# Shaping a minibinder against an FkbM methyltransferase domain

The target is a methyltransferase FkbM domain-containing protein from Paralvinella palmiformis, possibly just one domain of it. The site combines a short helix, neighbouring strands and several loops, including the one at the N-terminus.

Target sequence: MLNACLSPTRKATTLNFTQYGTAGGLTDLIPDEQREFFGYKRKPIEIQCFPLYSILSALGIKKIDYFSLDIEGPEVEVLQTIPLNEIIINVLSVEKRIMNNPNGTAKKIDDIIRVLKPYGYHMERIVYLDVIVSRLPTN

Starting binder, 72 residues: SPPPLSDEEIDSLLAALQRAAMQNQYLDFTERIAPALKERVKASGRYKFIQRIDELMEFVRKRKAEAEAEAQ

Backbone model:
Amino acid sequence: MLNACLSPTRKATTLNFTQYGTAGGLTDLIPDEQREFFGYKRKPIEIQCFPLYSILSALGIKKIDYFSLDIEGPEVEVLQTIPLNEIIINVLSVEKRIMNNPNGTAKKIDDIIRVLKPYGYHMERIVYLDVIVSRLPTN
Amino acid sequence: SPPPLSDEEIDSLLAALQRAAMQNQYLDFTERIAPALKERVKASGRYKFIQRIDELMEFVRKRKAEAEAEAQ
């Protein structure tokens, strides 16, 4: 299993993380409500993050039947770094929940659908934490 | 075939893996990624990256051995 921070851009980058939060994520992407709720006063640590495309290309992976994206915040940004016309992902499960923010959660669902629709994805279902989308294989 | 990484993307990835390894981070991840990247750069004829990849793999191996010794 590969454990690495995924970059929200197409370049490998160093991002700051809170050291002890259970809803930890990229400090620049944590909503202010979550910061106050979890007391993010601690010094963030720098974490190296990698574009998913760089990882998949280095591994020679060009087709994935099922991919679950749960990185507690920047899922939409990470999705936008993937050349989905060139890498085949049949089914995606994307975390939509923003804790204690139902309006933000609804917007995130819309954003996920919006960025994936040009690639032929359609929504299969919404479950408690995730939006599940799929498309026919391209190739 | 998967789209190839550009030389800039390979350079960025290797620099990031080296920075992480210097901080004892992602050692197992790098052991998985670096050999695969080596085969791909060889297959595409981009041999200028081979020495950096080999040095990275050796550095990671050394760091993992040191971490195991310290845990004893």
């Amino acid at each position: 299993m590969l454990n690495a921070c995924l970059s929200p851009t197409r370049k490998a980058t160093t991002l700051n993380f809170t050291q002890y939060g259970t809803a930890g994520g990229l400090t620049d992407l944590i909503p202010d409500e979550q910061r106050e709720f979890f007391g993010y006063k601690r010094k963030p640590i720098e974490i190296q993050c990698f574009p998913l495309y760089s990882i998949l290309s280095a591994l020679g992976i060009k087709k994935i039947d099922y991919f679950s994206l749960d990185i507690e915040g920047p899922e939409v940004e990470v999705l936008q770094t993937i050349p989905l016309n060139e890498i085949i992902i049949n089914v995606l499960s994307v975390e939509k929940r923003i804790m204690n923010n139902p309006n933000g959660t609804a917007k995130k669902i819309d954003d996920i659908i919006r960025v994936l629709k040009p690639y032929g994805y359609h929504m299969e279902r919404i479950v408690y934490l995730d939006v599940i989308v799929s498309r026919l294989p391209t190739n | 075939s998967p789209p190839p990484l550009s030389d800039e993307e390979i350079d960025s990835l290797l620099a990031a893996l080296q920075r992480a390894a210097m901080q004892n981070q992602y050692l197992d991840f790098t052991e998985r990624i670096a050999p695969a990247l080596k085969e791909r750069v060889k297959a595409s004829g981009r041999y200028k990256f081979i020495q950096r990849i080999d040095e990275l793999m050796e550095f990671v191996r050394k760091r993992k051995a040191e971490a195991e010794a310290e845990a004893q």

All structures and binding effects here are computed predictions, not experimental measurements. Each trial mutates the best binder so far, called the template, and is judged against it. The starting design has no reliable docking position.

## Trial 1

Leu37Tyr puts a phenol ring in the binder's second helix, where the undocked leucine has no assignable partner. The modelled interface deteriorates. The variant also fails to dock convincingly, leaving no contacts to explain why.

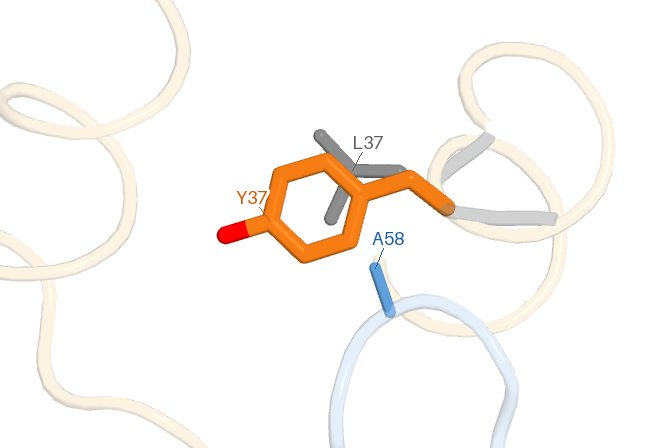
Leu37Tyr near target Ala58, with the old side chain gray, the new one orange and the target blue. Here and below, any dashes link polar atoms that lie close in one sampled model; the text counts only contacts that most of the models share.

## Trial 2

Ser1Glu adds a charge at the N-terminus, and Glu9Tyr removes one from the first helix. Neither original residue has a known contact. Together they make the modelled interface deteriorate. The binder remains unplaced, and their effects cannot be separated.

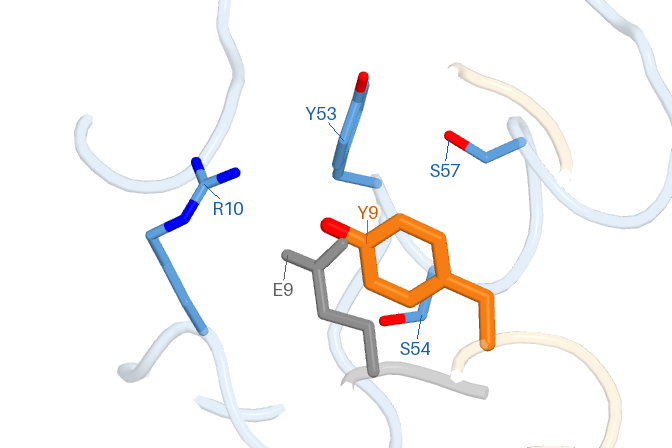
Glu9Tyr with target Arg10, Tyr53, Ser54 and Ser57.

## Trial 3

Ser1Leu makes the N-terminus hydrophobic, and Tyr26Phe removes a hydroxyl from the loop between the first two helices. Neither position has a defined partner yet.

The modelled interface improves, and both mutations enter the template. The binder now docks, with Leu1 against target Gly60 and Phe26 among target Asn3, Ala4, Cys5, Ile47 and Phe50. That largely nonpolar patch plausibly prefers a ring with no hydroxyl to bury, although Leu1 may contribute too.

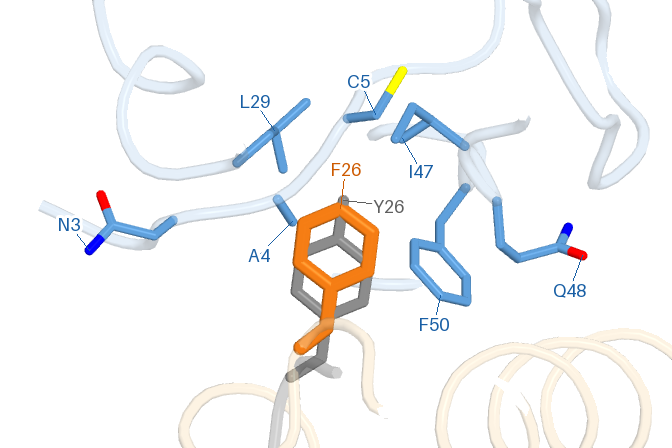
Tyr26Phe among target Asn3, Ala4, Cys5, Ile47 and Phe50.

## Trial 4

Leu13Ala and Ile33Val trim two helical side chains, which rest on target Ser54 and Leu59 respectively. The modelled interface deteriorates sharply, and the defined pose disappears. Lost hydrophobic bulk is a likely cause, with alanine the deeper cut, but neither mutation is tested alone.

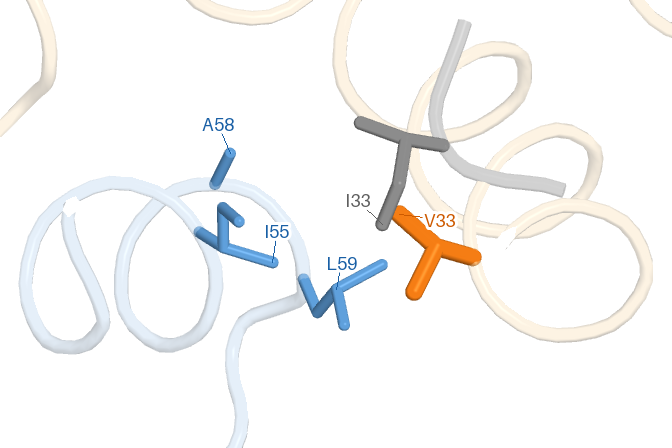
Ile33Val beside target Ile55, Ala58 and Leu59.

## Trial 5

Pro2Ile replaces a tail residue lying against target Ser57, Gly60, Ile61 and Lys62. Arg40Tyr, in the second helix, replaces a hydrogen-bond donor to the backbone of target Ser57. With this pair the modelled interface deteriorates. Docking becomes uncertain, perhaps through a looser tail, the loss of that bond, or both.

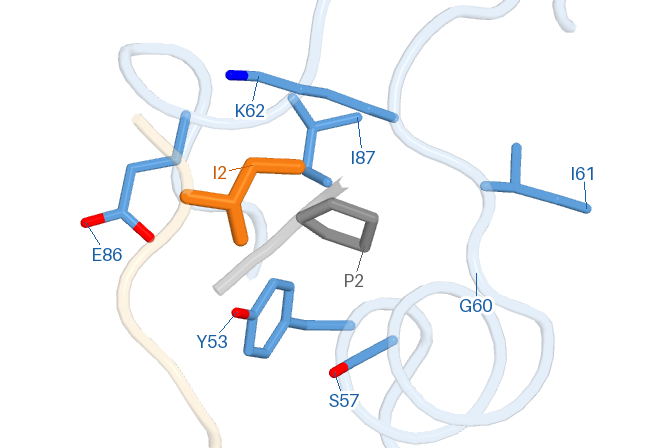
Pro2Ile laid onto the template's pose, near target Ser57, Gly60, Ile61 and Lys62.

## Trial 6

Pro2Asn makes the same tail position polar, while Ile33Val shortens the side chain touching target Leu59. The modelled interface deteriorates, with no dependable pose. Proline's rigid ring may help hold the tail against the target, though the second mutation clouds that reading.

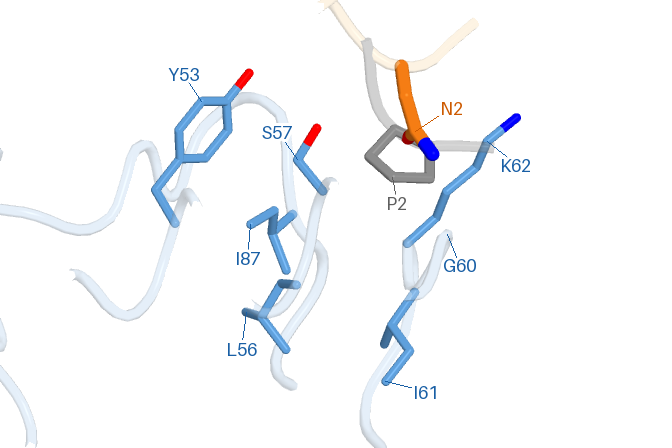
Pro2Asn near target Ser57, Gly60, Ile61 and Lys62.

## Trial 7

Pro2Leu and Ile33Pro alter the contacts around target Gly60 and Leu59, and Leu5Gln changes a tail residue packed against target Tyr53, Ser54 and Ser57.

A large deterioration of the modelled interface follows, and the binder loses its defined position. Proline may disrupt the second helix, and glutamine is a poor substitute for a nonpolar contact; either could be responsible.

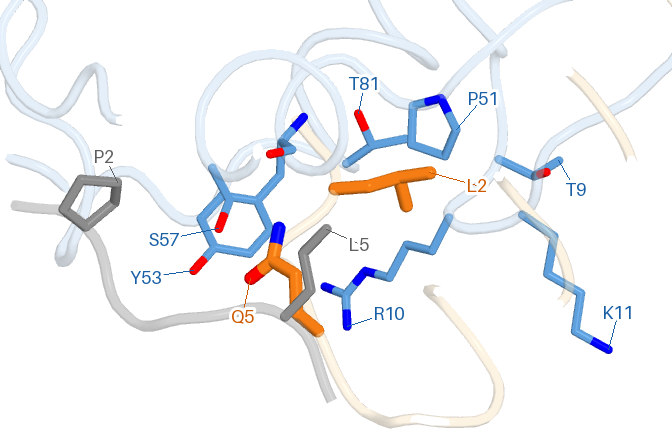
Pro2Leu and Leu5Gln laid onto the template's pose, with target residues including Pro51, Tyr53 and Ser57.

## Trial 8

Ala16Gly removes a first-helix methyl group that presses on target Gln48 and Phe50. The modelled interface improves, and Gly16 is carried forward.

The glycine only grazes target Ala12, Gln48 and Phe50, but its neighbours gain. Binder Ser12 hydrogen-bonds to the backbone of target Ala12, and binder Arg19 and Gln23 engage target Gln48, by packing and hydrogen bonding respectively. Glycine usually costs helix stability, but here it probably lets the helix settle closer.

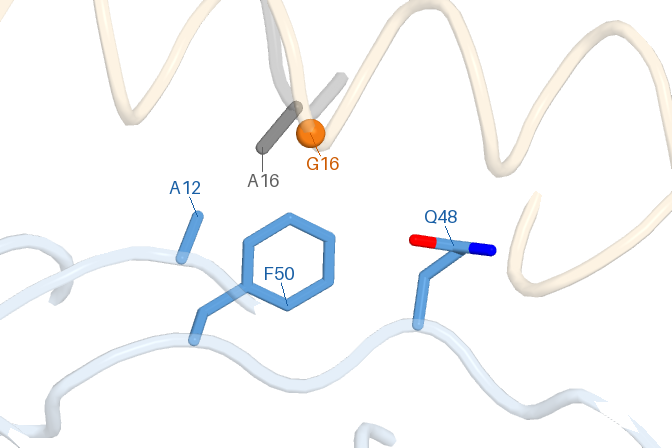
Ala16Gly facing target Ala12, Gln48 and Phe50.

## Trial 9

Pro4Leu and Leu5Asp change the tail, where the proline brushes target Tyr53 and Ser57 and the leucine packs along target Tyr53, Ser54 and Ser57. Phe29Leu replaces a second-helix ring contacting target Leu2, Ala4, Phe50 and Ile55.

The modelled interface deteriorates markedly. Leu4 reaches target Ser57 and Ala58, but Asp5 holds no steady contact, Leu29 falls short of target Ile55, and the binder's first two residues leave target Gly60. Weaker nonpolar packing at positions 5 and 29 is a plausible explanation.

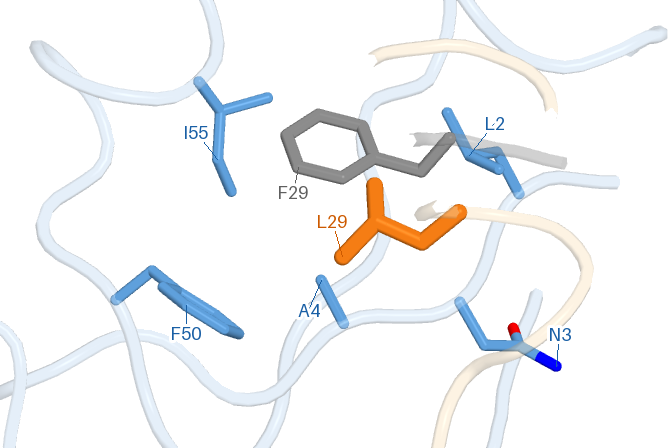
Phe29Leu with target Leu2, Asn3, Ala4, Phe50 and Ile55.

## Trial 10

Leu1Ser restores the original N-terminus in place of a leucine touching target Gly60. Leu13Phe enlarges a side chain now lying on target Phe50 and Ser54.

Here the modelled interface improves, and the template takes both. Phe13 keeps those partners and adds target Ile55, while Ser1 only skims target Lys62. The ring probably fills the hydrophobic space better, though its effect is not isolated. Leu1 appears dispensable in this setting.

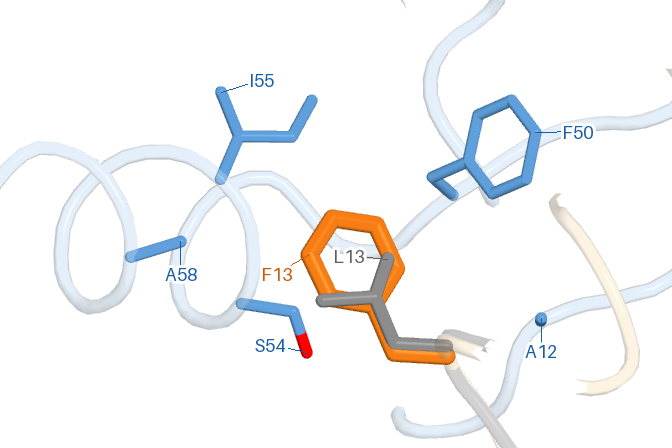
Leu13Phe with target Phe50, Ser54, Ile55 and Ala58.

## Trial 11

Leu17Met puts a flexible, unbranched side chain where the first helix touches target Phe50. The modelled interface is essentially unchanged, so the template stands. Methionine meets the same ring, suggesting that either hydrophobic residue serves.

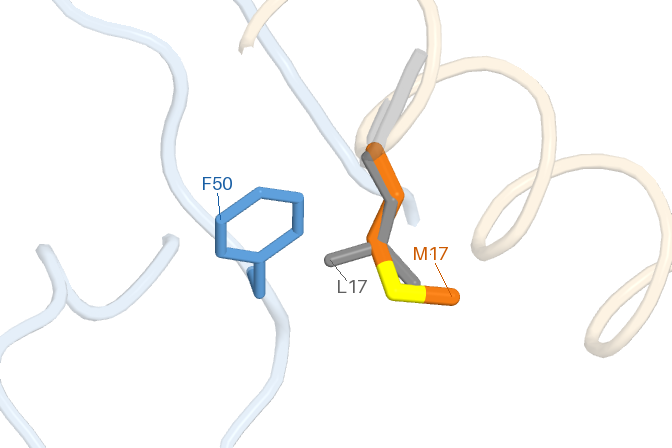
Leu17Met beside target Phe50.

## Trial 12

Glu9Asp shortens an acid with no steady target partner, and Leu17Ile reshapes the contact with target Phe50. The modelled interface holds level, and neither is kept. Asp9 just reaches target Arg10, and Ile17 only brushes target Phe50. Binder Arg19 gains a bond to the backbone of target Ala12 while binder Ala36 leaves target Leu59, so the changes may cancel.

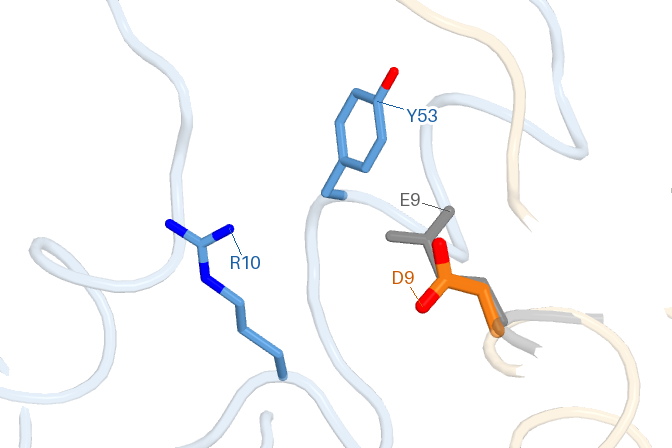
Glu9Asp near target Arg10 and Tyr53.

## Trial 13

Glu9Ile makes that unpartnered acidic position hydrophobic. This single change causes the modelled interface to deteriorate severely. Ile9 packs on target Tyr53, but binder Leu5 loses target Tyr53 and Ser54, and binder Pro3 loses target Glu86. Despite some gains nearby, the isoleucine seems to displace the tail from a better arrangement.

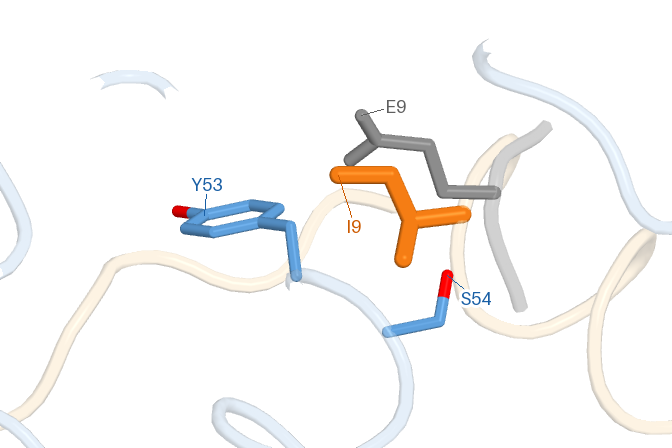
Glu9Ile beside target Tyr53 and Ser54.

## Trial 14

Pro4Leu replaces a light contact with target Tyr53. Ser12Ile and Arg19Thr replace first-helix residues that hydrogen-bond to the target's Ala12 backbone and to its Gln48, respectively.

The modelled interface deteriorates greatly. Leu4 finds target Ser57 and Ile12 lies on target Lys11 and Ala12, but Thr19 hardly reaches target Gln48. Both hydrogen bonds vanish, as do those from binder Gln23 and the Pro3 backbone. The added packing apparently cannot replace this polar network.

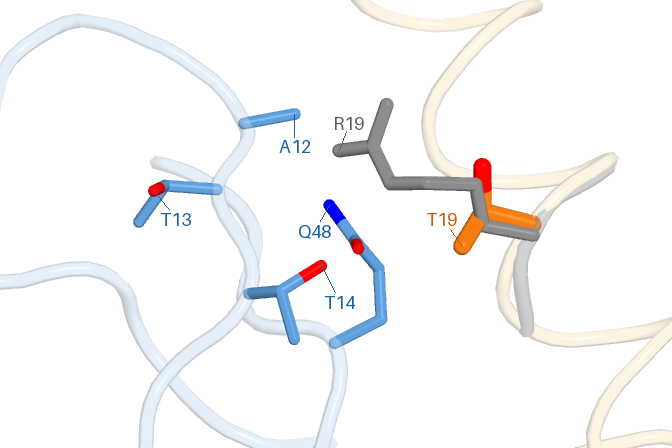
Arg19Thr with target Ala12, Thr13, Thr14 and Gln48.

## Trial 15

Leu17Arg puts a charge at the contact with target Phe50. Phe29Val shrinks the ring lying on target Leu2, Ala4, Phe50 and Ile55, and Ala36Trp enlarges a contact with target Leu59. The modelled interface deteriorates drastically, leaving no credible pose. A buried charge, a cavity or crowding could each account for it.

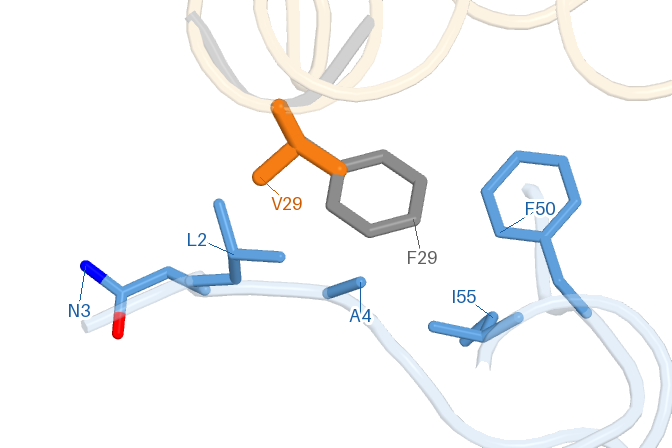
Phe29Val laid onto the template's pose, among target Leu2, Ala4, Phe50 and Ile55.

## Trial 16

Arg40Gln neutralises a side chain now resting on target Ala58. Little changes in the modelled interface, and the template keeps arginine. Gln40 hydrogen-bonds to both the backbone and side chain of target Ser57, so a polar donor may suffice here without a charge.

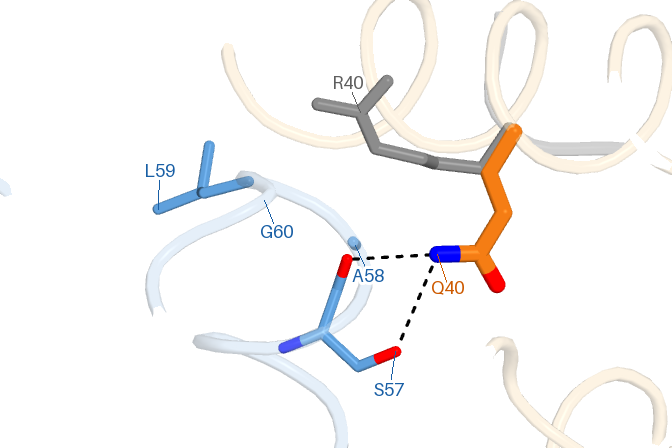
Arg40Gln with target Ser57, Ala58, Leu59 and Gly60.

## Trial 17

Pro3Leu replaces a tail residue that touches target Glu86 and bonds through its backbone to target Tyr53. Leu17Met and Ile33Val revisit the contacts with target Phe50 and Leu59.

The modelled interface improves, and all three join the template. Binder Leu3 and Pro4 pack on target Ser57, and binder Arg40 bonds to the backbone of target Ala58 and touches target Gly60. Met17 stays on target Phe50, while Val33 only grazes target Ala58 and Leu59. Since Met17 was neutral alone, a reseated tail is a reasonable but unproven explanation. Valine at position 33 is tolerated in this combination.

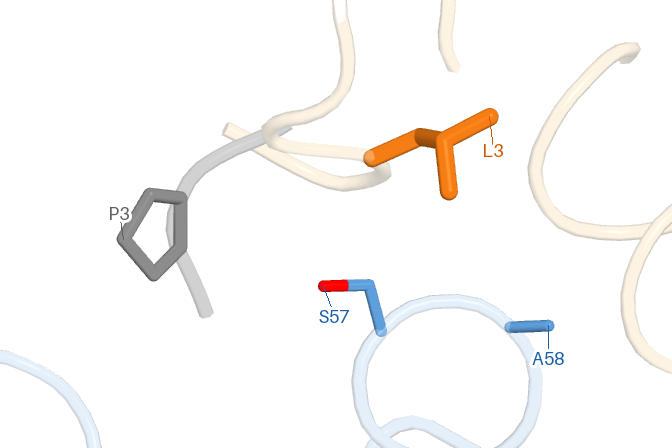
Pro3Leu near target Ser57 and Ala58, with the old binder laid onto the new pose.

## Trial 18

Gln23Arg lengthens and charges a first-helix residue hydrogen-bonded to target Gln48. The modelled interface stays about the same, and Gln23 remains. Arg23 forms a salt bridge with target Glu46 and packs on target Gln48 without the earlier hydrogen bond, probably an even trade.

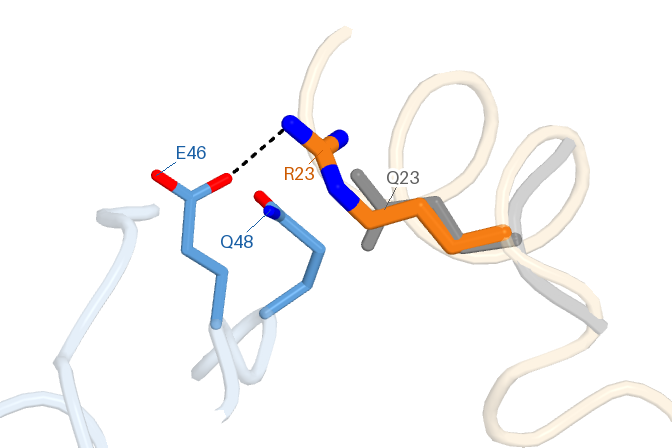
Gln23Arg with target Glu46 and Gln48.

## The final design

The best design comes from trial 17 and carries Pro3Leu, Leu13Phe, Ala16Gly, Leu17Met, Tyr26Phe and Ile33Val. Its interface is confidently modelled and predicted to be far better than the starting one.

Final binder: SPLPLSDEEIDSFLAGMQRAAMQNQFLDFTERVAPALKERVKASGRYKFIQRIDELMEFVRKRKAEAEAEAQ

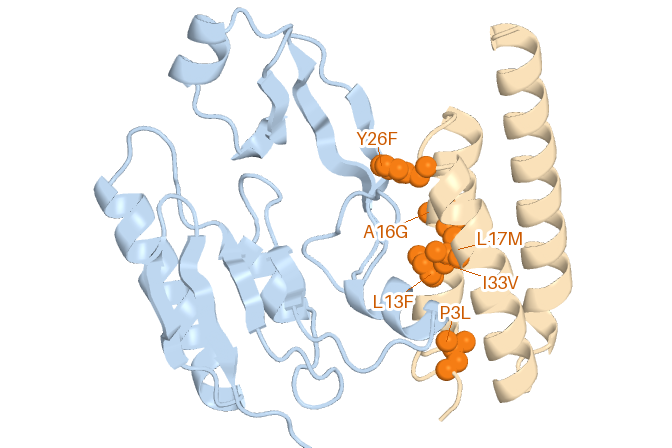
The final complex, with the target pale blue, the binder pale orange and side chains that differ from the start as orange spheres.

## What this target wants

The predictions favor a hydrophobic centre around target Phe50 and Ile55. Binder Phe13 and Phe29 cover both, leucine or methionine at position 17 adds to the Phe50 contact, and binder Phe26 lies between target Ile47 and the target's N-terminal loop. Glycine is favored at binder position 16, probably because space is tight.

Polar side chains suit the rim. Binder Ser12 bonds to the target's Ala12 backbone, Arg19 and Gln23 to target Gln48, and Gln25 to the backbone of target Glu46 and Gln48. An acid suits binder position 9, which finally pairs with target Arg10, and arginine or glutamine suits position 40. Along the target helix, the models favor a nonpolar binder tail, with Leu5 against target Tyr53, Ser54 and Ser57.

The clearest thing to avoid is isoleucine at binder position 9. On the weaker evidence of combined mutations, the predictions also disfavor shrinking binder positions 13 or 29, making position 5 polar, replacing Pro2, putting proline in the second helix, and trading the rim's hydrogen bonds for packing.